The surface this binder covers is a patch of largely nonpolar strand residues, bordered by a helix and by loops bearing charged side chains. It belongs to a phosphotyrosine protein phosphatase I domain-containing protein from Candidatus Yanofskybacteria.

The target sequence, possibly one domain of that protein: MSKLKLLFVCTANINRSRTAEDLLKGSDRYEVQSAGIKKHDQGKQVVTQELVDWADIIFVMDEDHDRHASILQERFGAGKEKVCILCVPDIYAKGDKVLAELLRSRLTAHGIIFR

The starting minibinder, 74 residues long: MSFKERFLKDLEEVKSSEDKIHDLLVVLVKYLKEGRREGLNVSKIIKAILIWQKLVATKSVDEIVEEAKKVIRQ

Computed backbone of the complex, before any changes:
Amino acid sequence: MSKLKLLFVCTANINRSRTAEDLLKGSDRYEVQSAGIKKHDQGKQVVTQELVDWADIIFVMDEDHDRHASILQERFGAGKEKVCILCVPDIYAKGDKVLAELLRSRLTAHGIIFR
Amino acid sequence: MSFKERFLKDLEEVKSSEDKIHDLLVVLVKYLKEGRREGLNVSKIIKAILIWQKLVATKSVDEIVEEAKKVIRQ
Repeated sequence: MSKLKLLFVCTANINRSRTAEDLLKGSDRYEVQSAGIKKHDQGKQVVTQELVDWADIIFVMDEDHDRHASILQERFGAGKEKVCILCVPDIYAKGDKVLAELLRSRLTAHGIIFR
Repeated sequence: MSFKERFLKDLEEVKSSEDKIHDLLVVLVKYLKEGRREGLNVSKIIKAILIWQKLVATKSVDEIVEEAKKVIRQ
């Protein structure tokens, strides 16, 4: 059985999406990657059409302020059916314990298993 | 069994799963991918996924499964 392919997206791929990827890398259930909407020297990578097409589900961190879902639709044609919004604000550093617990809670609510 | 019949059966089986929210997502993704691969019209499957997204915070998985089945049967 092939693993679900999850892409985590935030603005710069420094804090929120990198923390989400770190929580799930090495999982037996999921293939995970993370990317940023904007290129940044400290980010791992930027979103590409190839990454969007690779993903079964894209978890974006914020729509209200950062407009992550809107940008994916406008630039890459990512349909609403592929994109889930986690509502995680850009106020945390990478690896912050509060950030990690928030991400676990929001992803669990969307059916992601950490066991 | 037809594509539609397999999809409805797999949706119903989610109700007996130990990880219902996860397995519902897996079934929805599975049939979206299979439908596209087979060249089928996937608009009803997309609608079912959008129903899941809208209701996942407010309804039980069993209720969401029934709403998805209604859409697929149309």

Each trial makes one swap in the working design, the best binder so far, and is judged against it. All structures and binding outcomes here are computed predictions, not measurements.

Briefly, what does swapping glutamine 53 to phenylalanine do to binding? It greatly impairs predicted binding. From the binder's third helix, Gln53 hydrogen bonds to the backbone of target Lys80, Glu81 and Val83. Phenylalanine instead rests against target Ile57, Glu81, Val83 and Cys84, and its backbone bonds to target His110. These contacts apparently cannot replace those of the amide.

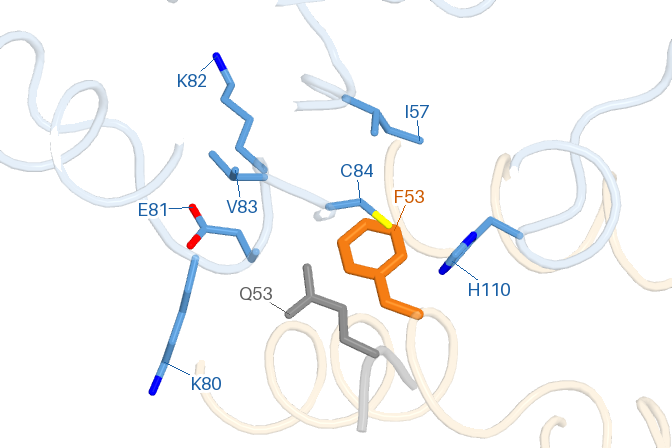
Glutamine 53 to phenylalanine, with the old side chain gray, the new one orange, and target residues including Ile57, Lys80, Glu81 and Val83 blue. The close-ups each come from a single predicted structure, whose polar contacts are dashed; a bond that most other predictions lack is treated as absent in the text.

For the tryptophan 52 to tyrosine variant, which way does binding move, if at all? Sharply upward, in the prediction. Trp52, in the binder's third helix, lies against target Cys84 and His110. Tyrosine exchanges that packing for a hydrogen bond to the His110 backbone, suggesting that a smaller ring with a polar tip suits this spot. The working design now carries Tyr52.

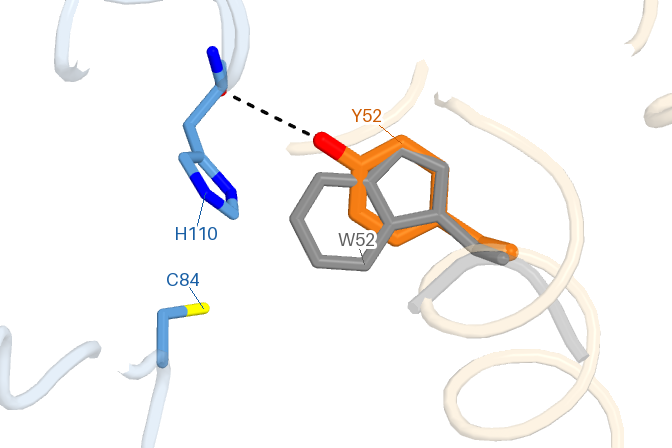
Tryptophan 52 to tyrosine, beside target Cys84 and His110.

Does swapping lysine 30 to asparagine loosen the binder's hold? No, the predicted hold is about the same. Lys30, in the binder's second helix, touches target Met1, whereas asparagine finds no lasting partner. Binder Val29 also lets go of Met1, so that contact seems to matter little. Lys30 stays.

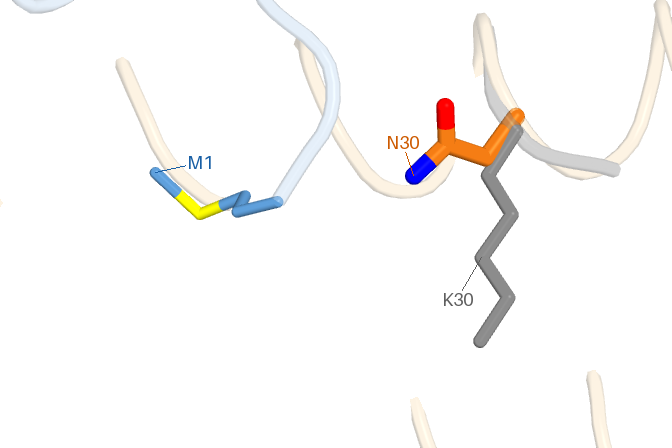
Lysine 30 to asparagine, near target Met1.

In short, how does valine 29 to isoleucine affect binding? It has essentially no predicted effect. Val29, on the binder's second helix, meets target Met1, Leu4 and Asp56. Isoleucine, one carbon larger, keeps these and reaches target Ile57 too. The added contact brings no clear benefit, and Val29 remains.

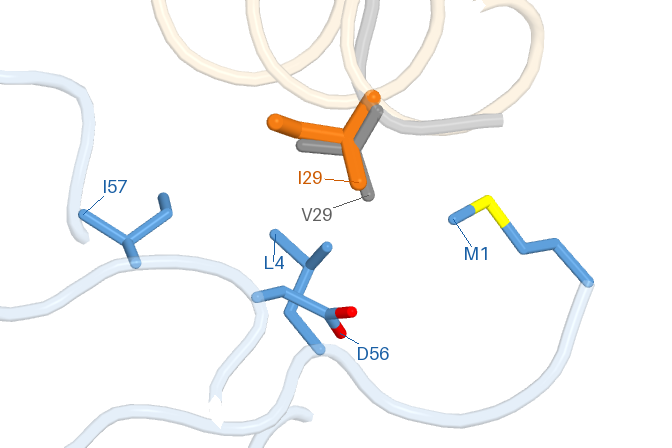
Valine 29 to isoleucine, with target Met1, Leu4, Asp56 and Ile57.

In which direction, if any, does valine 29 to arginine shift binding? Downward: predicted binding deteriorates greatly. Arginine lies along target Leu4 and Ile57 and hydrogen bonds to the backbone of target Asp56 and Glu81, while neither it nor binder Lys30 touches target Met1. Placing a charge against nonpolar side chains may cost more than the new bonds return.

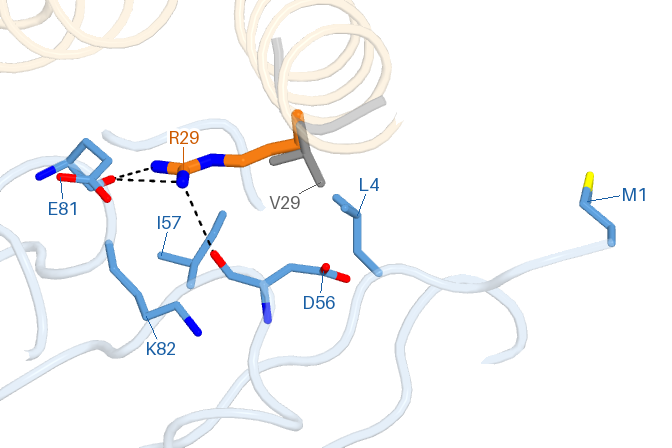
Valine 29 to arginine, with target Leu4, Asp56, Ile57 and Glu81.

Is the hold reduced by swapping lysine 30 to glutamine? No, the modelled hold is essentially unaffected. Glutamine only grazes target Met1, and binder Val29 loses its contact there. As with asparagine, the lysine's charge and packing appear dispensable, but with nothing gained the working design is unchanged.

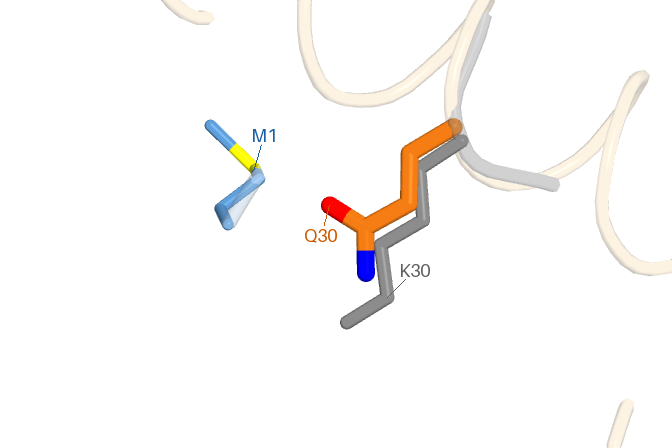
Lysine 30 to glutamine, near target Met1.

Briefly, what does isoleucine 46 to leucine do to binding? It impairs predicted binding. Either side chain, on the binder's third helix, touches target Glu81. With leucine, however, binder Arg36 loses its salt bridge to that glutamate. The altered branching may disturb this charge pair, a loss that new contacts from binder His22 and Gln53 apparently do not offset.

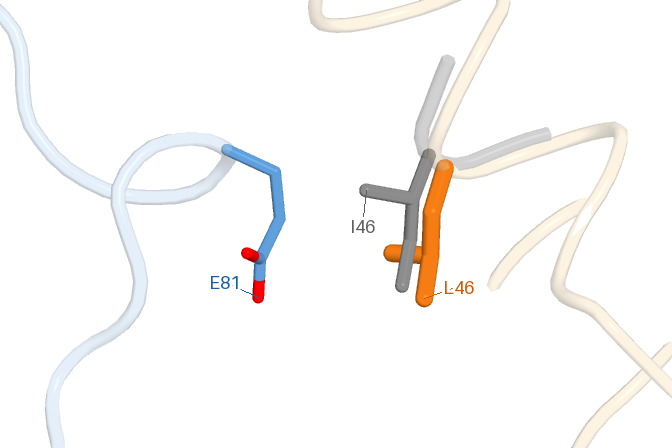
Isoleucine 46 to leucine, beside target Glu81.

For the leucine 25 to tyrosine variant, what is the direction of any change in binding? Steeply downward, as computed. Both residues reach target Ile57 from the binder's second helix, but with tyrosine, binder Gln53 loses its hydrogen bond to the backbone of target Val83. The long ring may be too bulky here, nudging the neighbouring helix out of position.

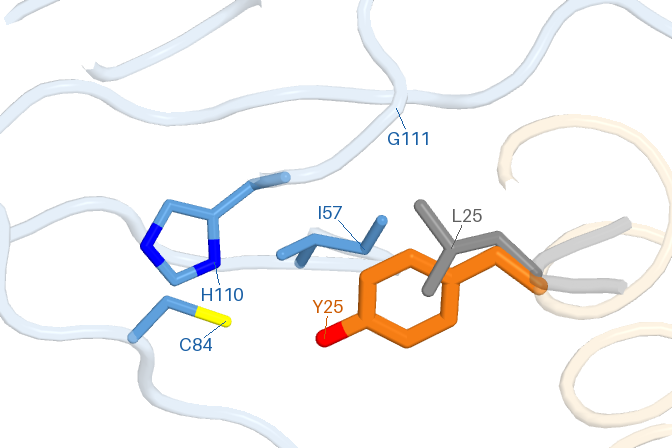
Leucine 25 to tyrosine, with target Ile57, Cys84, His110 and Gly111.

Does leucine 50 to proline weaken the binder's grip? Yes, the predicted grip is much weaker. Binder Leu50 leans on target Lys80 and Glu81, and proline keeps only Lys80. Binder Tyr52 also loses its bond to target His110. Proline lacks the backbone hydrogen that a helix relies on, so it probably distorts this part of the third helix.

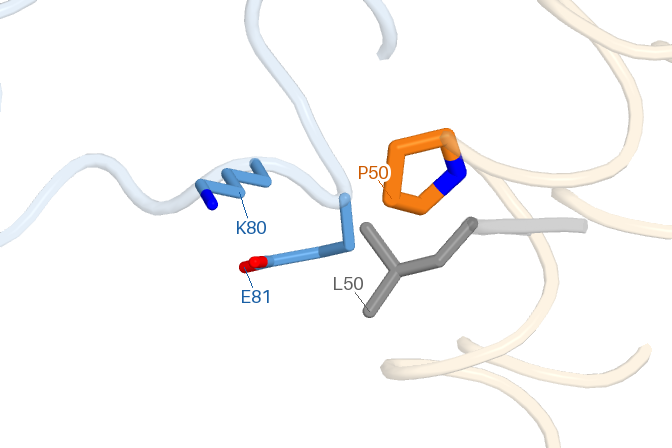
Leucine 50 to proline, beside target Lys80 and Glu81.

How does lysine 30 to proline affect binding? It severely impairs predicted binding. Where the lysine touches target Met1, the proline variant cannot be placed reliably on the target at all. Since asparagine and glutamine are tolerated here, the likely cause is disruption of the binder's second helix.

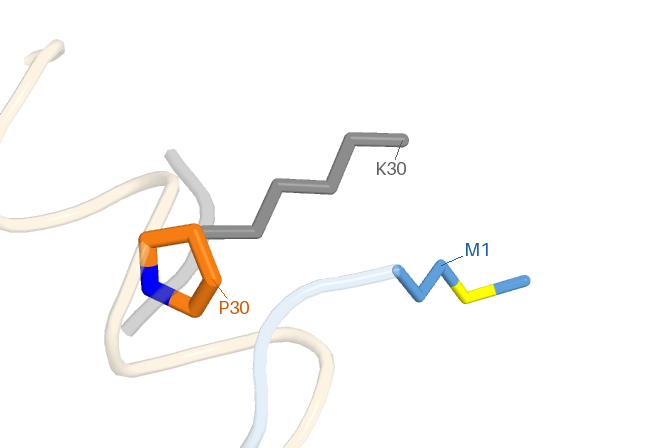
Lysine 30 to proline, with target Met1.

Which way, if either, does binding go with glutamine 53 to arginine? Far downward, by prediction. In the working design, Gln53 bonds to the backbone of target Lys80 and Val83. Arginine bonds to these and to target Glu81 and touches target Cys84, while binder Leu50 slips off Glu81. The contacts alone do not explain so large a drop; the extra length or charge may fit poorly.

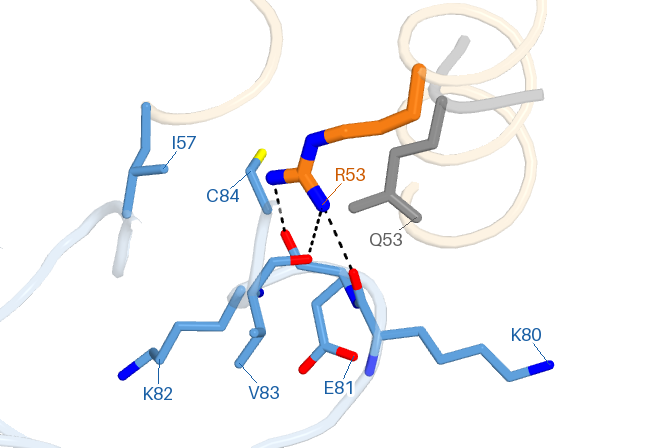
Glutamine 53 to arginine, with target Lys80, Glu81, Val83 and Cys84.

Does swapping glutamine 53 to alanine reduce how well the binder holds on? Yes, the predicted hold is greatly reduced, and no dependable bound arrangement emerges. A methyl group cannot make glutamine's hydrogen bonds to the target backbone. Taken with phenylalanine and arginine, this suggests that the site needs a neutral polar group with glutamine's reach.

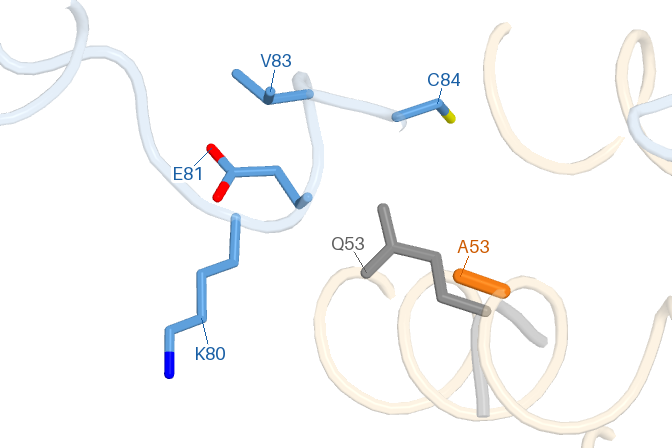
Glutamine 53 to alanine, with target Lys80, Glu81, Val83 and Cys84.

Briefly, what does valine 56 to isoleucine do to binding? Next to nothing, as modelled. At the end of the binder's third helix, both side chains merely brush target Ala109. The extra carbon seems to find nothing to fill, and the working design keeps Val56.

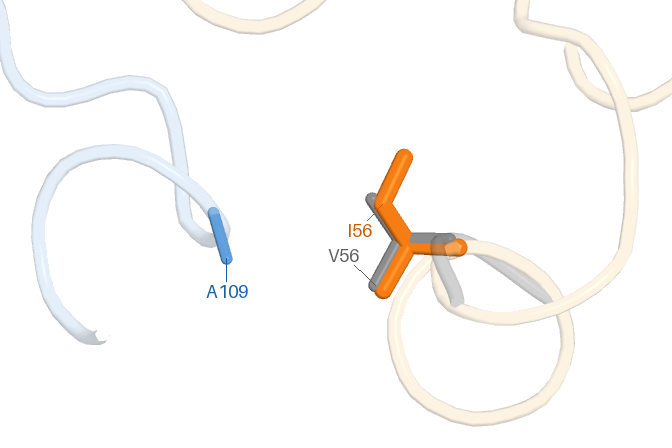
Valine 56 to isoleucine, near target Ala109.

For the aspartate 19 to serine variant, does binding rise, fall or stay level? It is predicted to fall. From a binder loop, Asp19 touches target Ile113 and forms a salt bridge with target Arg115. The short, neutral serine scarcely reaches Ile113 and cannot form the bridge, which plausibly accounts for the decline.

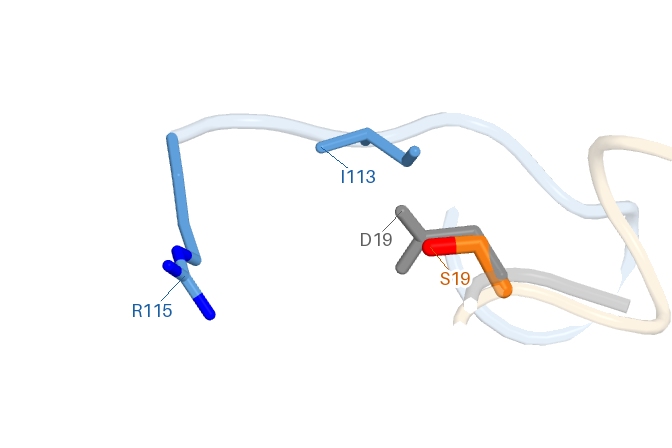
Aspartate 19 to serine, beside target Ile113 and Arg115.

Is the binder's hold lessened by aspartate 19 to arginine? Yes, the computed hold is far weaker. Contact with target Ile113 survives, but the salt bridge is gone and the new positive charge sits close to the target's Arg29. Binder Val26 also leaves target Leu4. Repulsion would explain why reversing the charge does more harm than removing it.

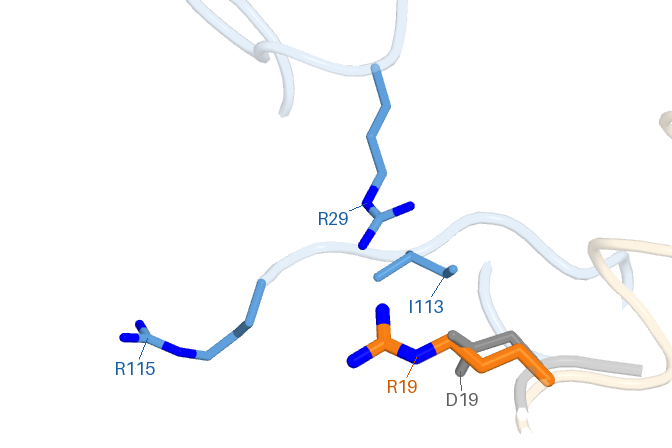
Aspartate 19 to arginine, with target Arg29, Ile113 and Arg115.

In short, how does leucine 25 to histidine affect binding? It improves predicted binding. Histidine keeps leucine's contact with target Ile57 and adds target Leu4. Nearby, binder Ile21 gains target Ile113, and binder His22 gains Leu4 while losing its hydrogen bond to target Tyr30. Binder Asp19 leaves target Ile113 and Arg115 to pair with target Arg29. A ring more compact than tyrosine's may let this region settle more snugly. His25 joins the working design.

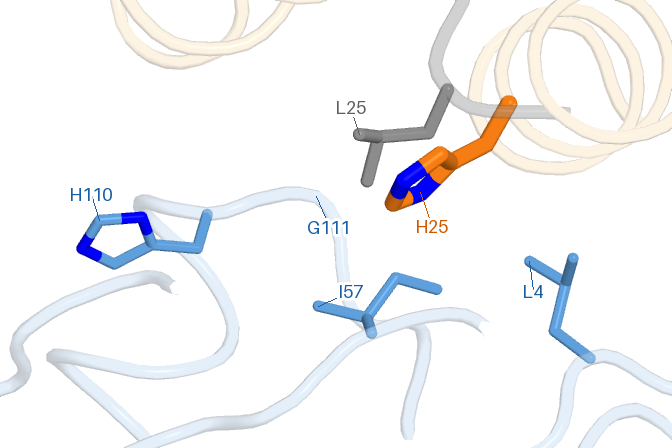
Leucine 25 to histidine, with target Leu4, Ile57, His110 and Gly111.

The best design overall combines tryptophan 52 to tyrosine with leucine 25 to histidine. It is predicted to bind far better than the starting design, and its interface is modelled with confidence.

Its sequence: MSFKERFLKDLEEVKSSEDKIHDLHVVLVKYLKEGRREGLNVSKIIKAILIYQKLVATKSVDEIVEEAKKVIRQ

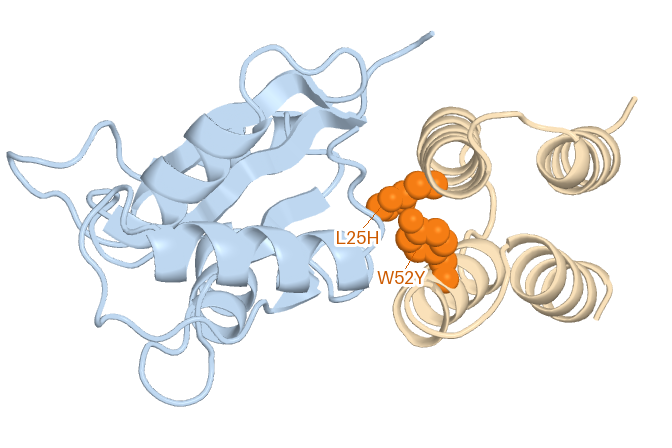
The whole final complex, with the target pale blue, the binder pale orange, and binder His25 and Tyr52 as orange spheres.

Against this target, the predictions favor two intact helices, one covering the nonpolar patch and the other offering hydrogen bonds to exposed backbone. On the binder's second helix, Ile21, His22, His25, Val26 and Val29 cover the area around target Leu4, Tyr30, Ile57 and Ile113. Position 25 does best with histidine's compact ring, and position 29 with valine or isoleucine. On the third helix, position 53 favors glutamine, bonded to the backbone around target Lys80, over every alternative tried. Position 52 favors tyrosine over tryptophan, although its bond to target His110 is not evident in the final complex and may not be the whole explanation.

At the rim, the predictions favor complementary charges: binder Asp19 near the target's arginines, and binder Lys33 and Arg36 opposite target Asp56 and Glu81, with isoleucine retained at binder position 46. Binder positions 30 and 56 tolerate modest swaps without gain. The swaps to avoid in the binder are proline within either helix, tyrosine at 25, and arginine at 19, 29 or 53, even where it adds hydrogen bonds.